User: The target is a cupin 2 conserved barrel domain-containing protein from Pseudomonadota: MNLRHAMMGIVLLGGNASAAGTSEQPPKDVMEIVREGEINWAASRFGAHLPIAILAGDPSKPGPYVMRVKFAPGHMSKPHFHRETRYVLVLKGTWWAGWGPSGDHDATVPVPAGSFAIHHADKIHYDGAKDEEVELLIMGTGPSGITDVDPSGTPLKK

The starting design is an 80-residue minibinder: SRKIVRAILQAVGGQLYSPPESSNEQIFRQVLRNLKNRGFTVSGEDEALIRELIRLYRQNEEEFMALLDAYQDPGDFPWL

Folding the sequences together gives this model.
Amino acid sequence: MNLRHAMMGIVLLGGNASAAGTSEQPPKDVMEIVREGEINWAASRFGAHLPIAILAGDPSKPGPYVMRVKFAPGHMSKPHFHRETRYVLVLKGTWWAGWGPSGDHDATVPVPAGSFAIHHADKIHYDGAKDEEVELLIMGTGPSGITDVDPSGTPLKK
Amino acid sequence: SRKIVRAILQAVGGQLYSPPESSNEQIFRQVLRNLKNRGFTVSGEDEALIRELIRLYRQNEEEFMALLDAYQDPGDFPWL
Repeated sequence: MNLRHAMMGIVLLGGNASAAGTSEQPPKDVMEIVREGEINWAASRFGAHLPIAILAGDPSKPGPYVMRVKFAPGHMSKPHFHRETRYVLVLKGTWWAGWGPSGDHDATVPVPAGSFAIHHADKIHYDGAKDEEVELLIMGTGPSGITDVDPSGTPLKK
Repeated sequence: SRKIVRAILQAVGGQLYSPPESSNEQIFRQVLRNLKNRGFTVSGEDEALIRELIRLYRQNEEEFMALLDAYQDPGDFPWL
């Protein structure tokens, strides 16, 4: 299949026409608002079952970042650690948190919506969803660095 | 380019958990917003590709996931 043979289209940017019904927004130097319908979801490095959305900052660069993460039912990350400490708020569902390199889904503990957690820098963990979707808010200070580990705790080649 | 094709696949894939009743046009607009907020210039060819990939996702999710995997580079998205 040729994914690139679609016709060239005309991008219609009507003059200064704004969308009808657009209300006045606060000055960006005072506050920045990201409404639910404006959130930029994309598949993560684990694919479309664990999508992410950056709300503020850029995790690849120095400085604070804020992102939202979803876990589809039955999906968990594999054992890994981050160079930076992460602060986690559970927004939806029951988050199942695990530690150490085993990746044993049965060794995880349930963390319900409303809970707050800290993933300390350089500590091996894995986490995600079992029977229901899980959503998290995650904050940290970049640059973010992630290292996957094998069952013995040995870093995997990037 | 490969960068924008990867960005399109990621943005379409991020809509997996949109409300089930979301139309292809609603998803298309969300994908456009994602790409523009990330600083991409979206051509008519890119728009046509977005629409084709939304269709593929809904008709053959397995093939869509395979394309997404083929364009992912684990080193490019370390944040999770």

How does it sit?

Model: The predictions cannot place it with confidence. All structures and binding outcomes here are computed, and none has been measured.

User: The first step puts tyrosine in place of Pro19, a binder loop residue with no reliable contacts yet.

Model: Predicted binding is far stronger, making this the best design so far. Tyr19 lies against the target's Gly37 and Trp41, and hydrogen bonds to Trp41 and the backbone of Glu36 and Ile39. Its reach and hydroxyl group may give the binder an anchor.

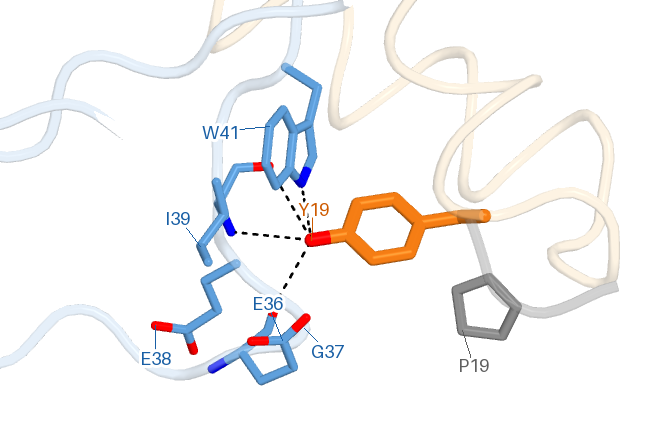
Tyrosine in place of Pro19 near target Glu36, Ile39 and Trp41, with the old side chain gray, the new one orange and target residues blue. Only one of the repeated predictions is pictured each time, with dashes for its possible hydrogen bonds; only those that persist from model to model count as bonds in the text.

User: Building on that, what about asparagine in place of Gln10 and methionine in place of Arg33? Gln10 touches the target's Ala43 and shares a backbone hydrogen bond with it; Arg33 bonds to the target's Glu38 backbone.

Model: Computed binding goes down. Asn10 keeps the Ala43 contacts, but Met33 only grazes the target's Asn40, and the binder's Gln72 loses its bond to the target's Ser44 backbone. Those lost bonds may matter, though neither mutation is tested alone.

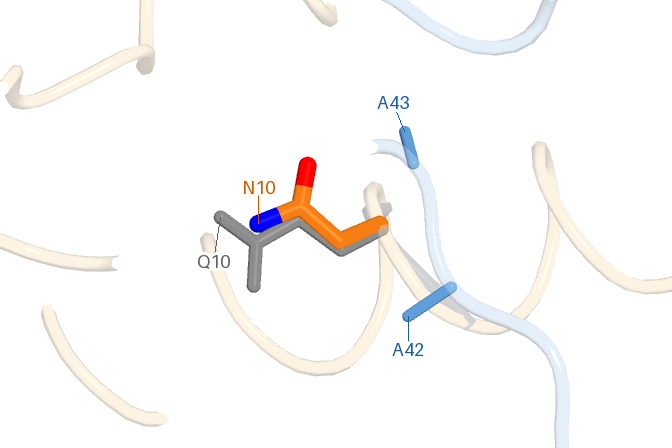
Asparagine in place of Gln10, beside target Ala42 and Ala43.

User: And glutamine in place of Leu68, which rests in the fourth helix against the target's Ala43, Gly47 and Ala48?

Model: That is predicted to be harmful. Gln68 hydrogen bonds to the Ala48 backbone but gives up the packing. These small, nonpolar residues probably suit a hydrophobic partner better.

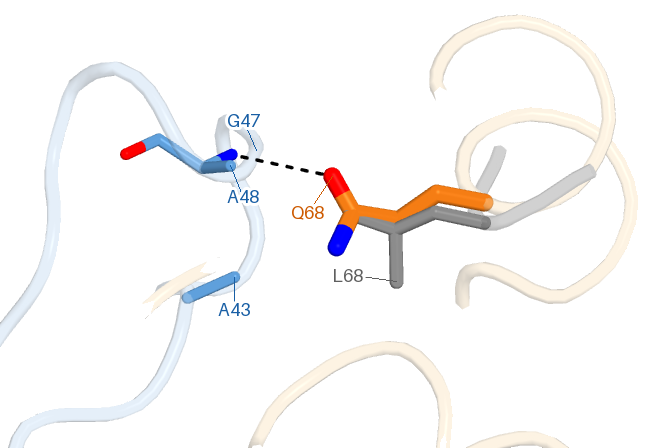
Glutamine in place of Leu68, with target Ala43, Gly47 and Ala48.

User: Ser18, in the first helix, touches the target's Trp41. What does leucine in its place do?

Model: Predicted binding is much weaker, and the binder has no dependable placement. That leaves no contacts to explain why.

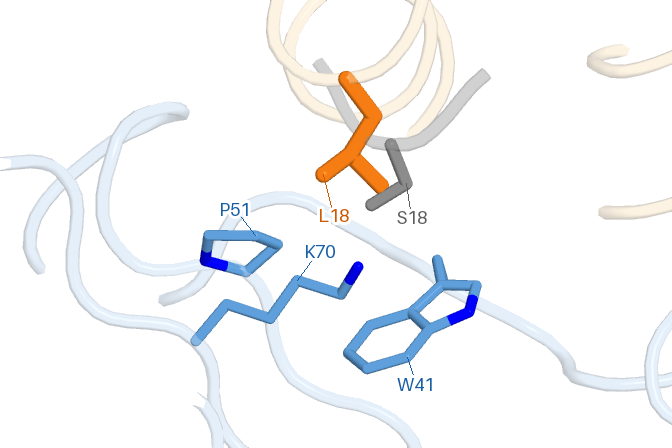
Leucine in place of Ser18, near target Trp41, Pro51 and Lys70.

User: Next are isoleucine in place of Glu61 and arginine in place of Met65, in the fourth helix. Glu61 skims the target's His49, while Met65 lies against it and Ala48.

Model: The pair scores below the best design so far. Ile61 makes no lasting contact, and Arg65 touches and hydrogen bonds to His49 but leaves Ala48. The binder's Tyr17 gains the target's Lys70, while Gln10 loses its Ala43 packing and Tyr19 its Ile39 bond. The new contacts apparently fail to cover the losses.

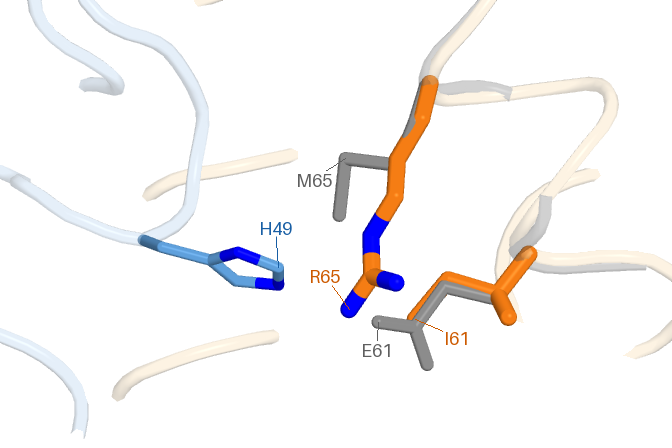
Arginine in place of Met65 and isoleucine in place of Glu61, with target His49.

User: What about threonine in place of Gly14 and leucine in place of Pro74? Gly14, in the first helix, brushes the target's Trp41, Ala42, Ala43, Ala48 and Pro51; Pro74, in a loop, brushes its Lys158.

Model: Computed binding falls sharply, and the pose becomes uncertain. Crowding at position 14 is plausible, but this step cannot separate the mutations.

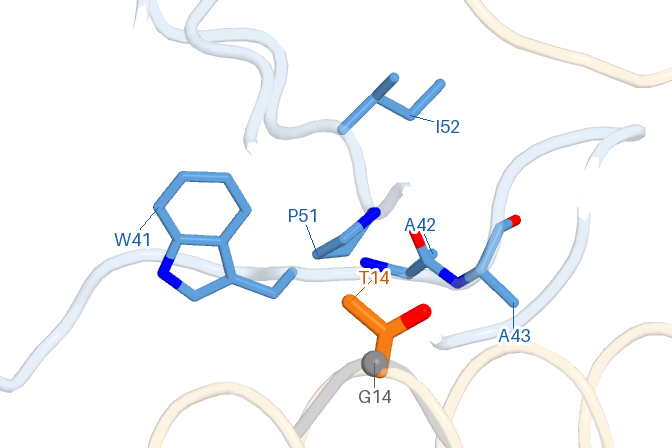
Threonine in place of Gly14, among target Trp41, Ala42, Ala43 and Pro51.

User: Consider histidine in place of Tyr19 and valine in place of Asp76. Tyr19 holds the target's Glu36, Gly37, Ile39 and Trp41; Asp76, in a loop, grazes its Arg45.

Model: Together they are expected to reduce affinity. His19 just reaches Trp41, and Val76 has no steady partner. The binder's Gln15, Pro78 and Trp79 also lose hydrogen bonds to the target's Trp41, Ile146 and Arg86, respectively. Histidine may be too short, though Val76 could contribute.

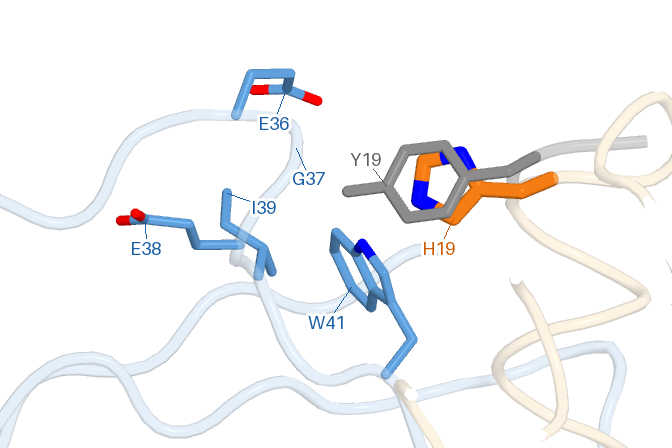
Histidine in place of Tyr19, near target Glu36, Ile39 and Trp41.

User: What about threonine in place of Gly14 alone, close to the target's Trp41 and Ala43?

Model: It scores far below the best design so far, again without a settled pose. This mutation is enough for a large loss, perhaps because the helix lies too close to the target to admit the side chain.

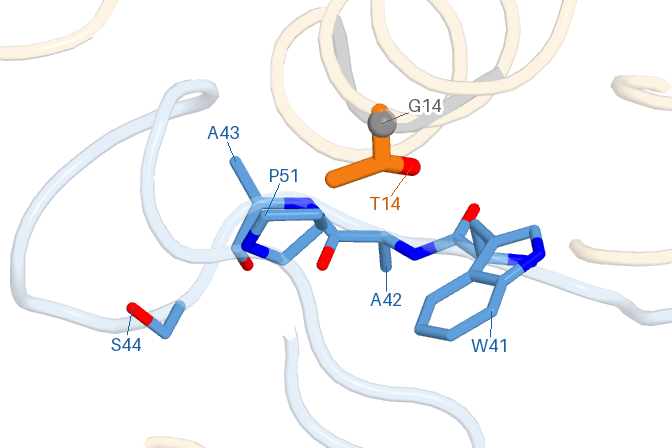
Threonine in place of Gly14, facing target Trp41, Ala43 and Pro51.

User: Tyr17, in the same helix, touches the target's His49, Pro51 and Ala72 and hydrogen bonds to its Glu133. How does arginine in its place fare?

Model: Predicted binding is weaker. Arg17 keeps Pro51 and Ala72 and forms a salt bridge with Glu133, but loses His49, while the binder's Leu68 leaves the target's Ala48. The ring's packing seems worth more than the charge pair.

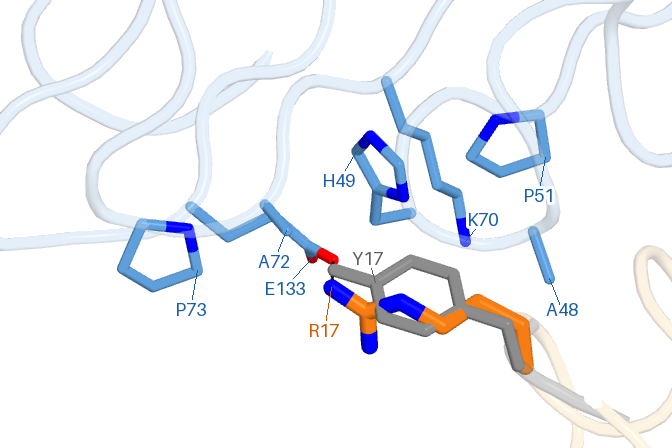
Arginine in place of Tyr17, with target His49, Pro51, Ala72 and Glu133.

User: And isoleucine in place of Gly14, by the target's Trp41 and Pro51?

Model: It is predicted to be very harmful, leaving the binder's position unresolved. Isoleucine is nonpolar, so threonine's hydroxyl was probably not the main problem.

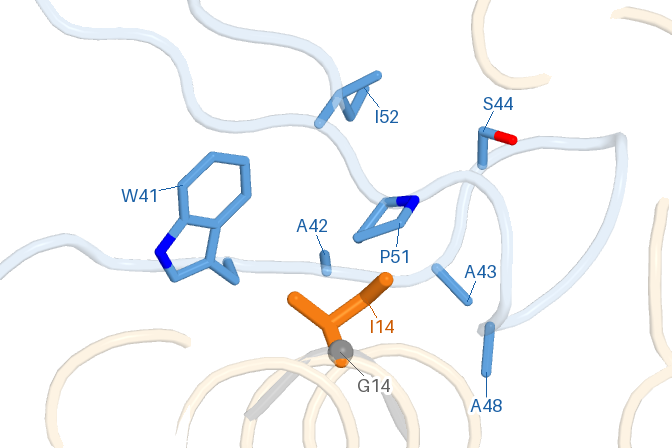
Isoleucine in place of Gly14, among target Trp41, Ala43, Ala48 and Pro51.

User: Now take arginine in place of Gln15 and phenylalanine in place of Leu68. Gln15 touches the target's Trp41 and bonds to its backbone; Leu68 covers its Ala43, Gly47 and Ala48.

Model: Computed binding drops steeply, and no reliable pose emerges. Both side chains are larger and either might disturb the fit, but the cause is unclear.

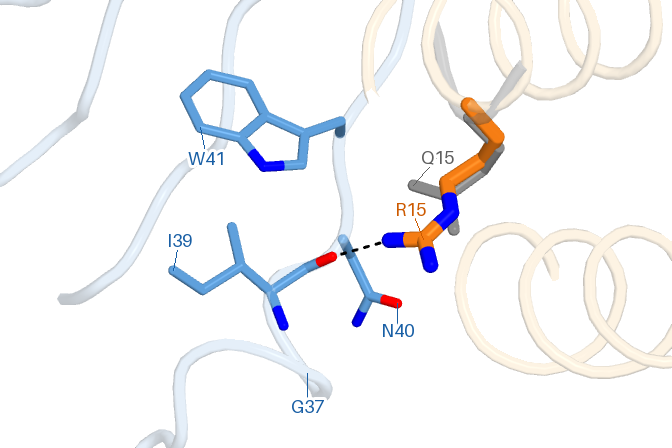
Arginine in place of Gln15, near target Asn40 and Trp41.

User: What about arginine in place of Glu61, which only skims the target's His49?

Model: That is predicted to be harmless, with no real gain, so it is not kept. Arg61 has no consistent target contact, which probably explains why reversing the charge matters little.

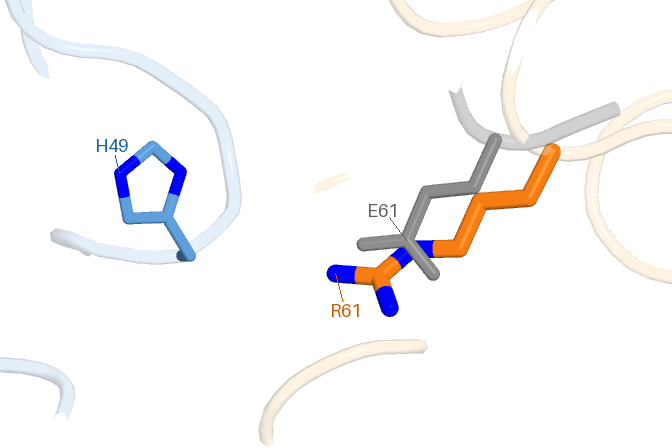
Arginine in place of Glu61, with target His49.

User: And valine in place of Gly14, opposite the target's Trp41, Ala42 and Ala43?

Model: Predicted binding is far weaker, with no trustworthy placement. Threonine, isoleucine and valine all branch next to the backbone, and that bulk probably keeps the helix from approaching.

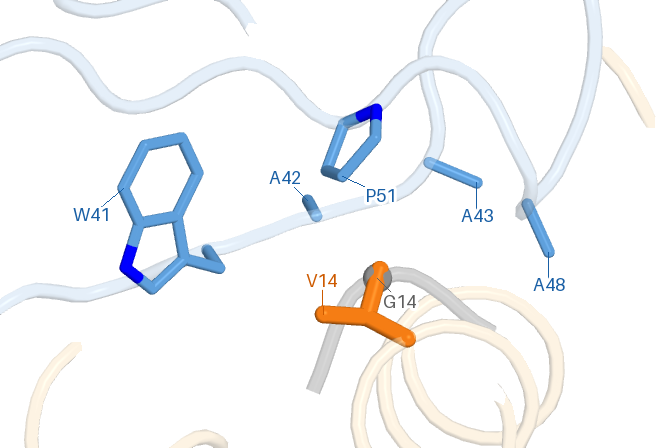
Valine in place of Gly14, facing target Trp41, Ala42 and Ala43.

User: Next come arginine in place of Tyr19, the partner of the target's Glu36, Gly37, Ile39 and Trp41, and tyrosine in place of Trp79. That loop residue touches the target's Ile52, Ile54, Pro59, Ser60, Met67 and Ser144, and its backbone bonds to Arg86.

Model: Computed binding is about level, and neither mutation is carried forward. Arg19 loses Trp41 but keeps the other contacts, Tyr79 retains tryptophan's partners, and the binder's Tyr17 gains the target's Ala48. A long hydrogen bond donor at 19 and an aromatic ring at 79 seem sufficient.

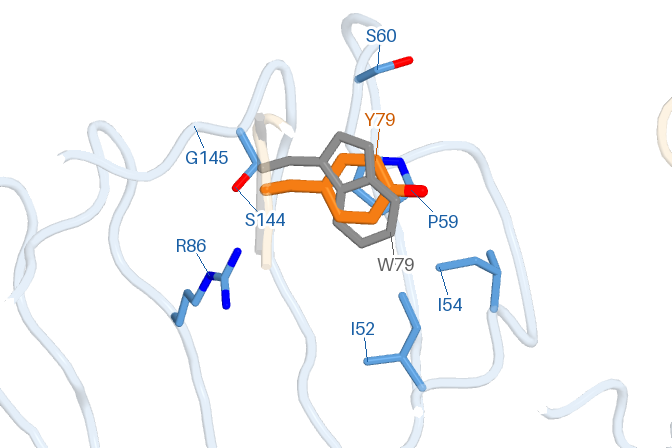
Tyrosine in place of Trp79, among target Ile52, Ile54, Pro59 and Arg86.

User: What about valine in place of Ser18, against the target's Trp41?

Model: Expected affinity hardly moves, so serine stays. Val18 adds the target's Pro51 and Lys70, and Tyr17 gains Ala48. However, Gln10 loses its Ala43 packing and Tyr19 loses Gly37 and Ile39, so gains and losses may cancel.

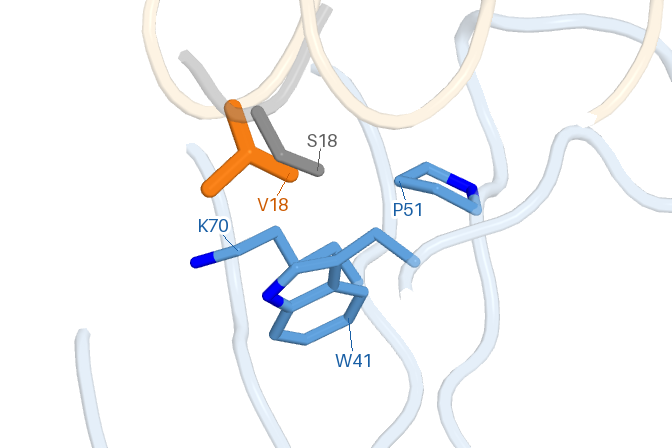
Valine in place of Ser18, with target Trp41, Pro51 and Lys70.

User: And tryptophan in place of Ser18, with serine in place of Asn34? Ser18 touches the target's Trp41, and Asn34, in the second helix, its Asn40.

Model: The pair is expected to enhance affinity and becomes the best design so far. Trp18 bonds to the target's Ala48 backbone and spreads over His49, Pro51, Lys70, Phe71, Ala72 and Glu133. Ser34 keeps Asn40, and the binder's Arg33 now bonds to it. Gln15 loses its Trp41 bond, and Tyr17 loses Pro51 and Glu133. The broad, flat ring may help where leucine and valine do not, though Ser34's share is unknown.

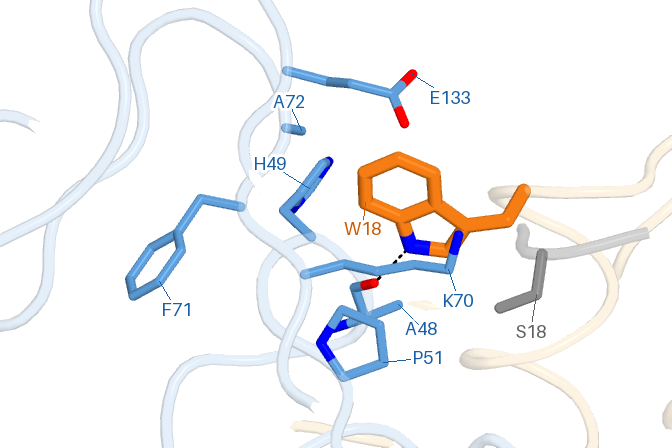
Tryptophan in place of Ser18, with target Ala48, His49, Pro51, Lys70 and Glu133.

User: On that design, what does asparagine in place of Pro78 do? This loop proline lightly touches the target's Ser144 and Ile146.

Model: It is predicted to be helpful and is kept. Asn78 rests against the target's Arg45, while the binder's Trp79 gains contact with Ser144 and its Leu80 with Leu50. Removing the rigid proline may let the tail settle more closely.

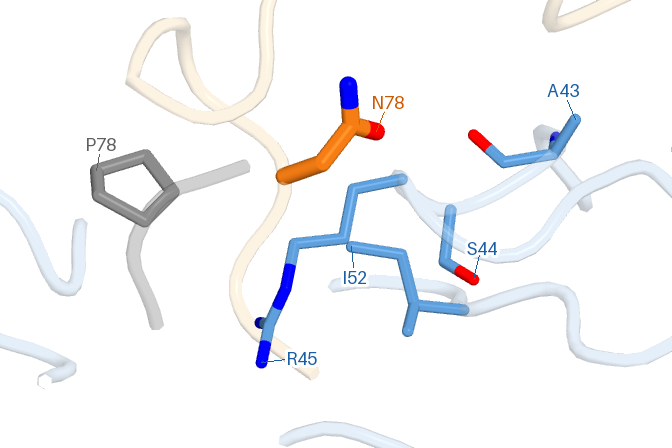
Asparagine in place of Pro78, near target Ser44, Arg45 and Ile52.

User: Which design is best overall?

Model: The one carrying Trp18, Tyr19, Ser34 and Asn78, which has a confident modelled interface and far stronger predicted binding than the start: SRKIVRAILQAVGGQLYWYPESSNEQIFRQVLRSLKNRGFTVSGEDEALIRELIRLYRQNEEEFMALLDAYQDPGDFNWL

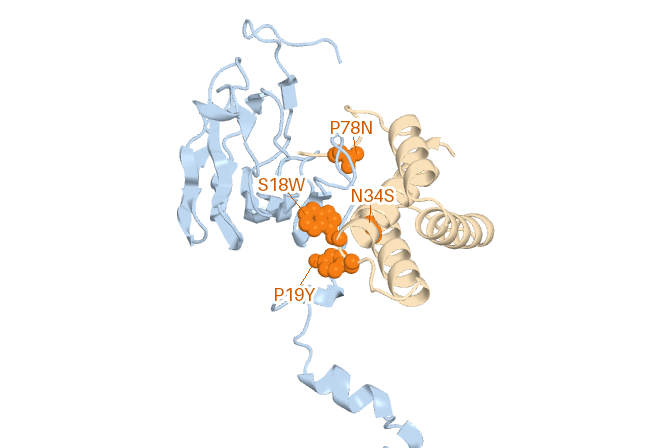
The final complex, with the target pale blue, the binder pale orange and the changed side chains as orange spheres.

User: What does this target want from a binder?

Model: The predictions favor glycine at binder position 14, letting the first helix lie close, followed by aromatics: Tyr17 and Trp18 over the target's His49 and Ala72, and Tyr19 against its Trp41. Gln10 and Gln15 bond to the target's backbone in the final model, while Arg33 and Ser34 meet its Asn40. Hydrophobic Met65 and Leu68 cover the target's Ala48 and Ala43. At the tail, the predictions favor asparagine over proline at 78 and accept tryptophan or tyrosine at 79, with the untested Leu80 against the target's Phe46, Leu50, Ile52 and Val69.

They disfavor branched side chains at 14, leucine at 18, and trading packing for a polar contact at 17 or 68.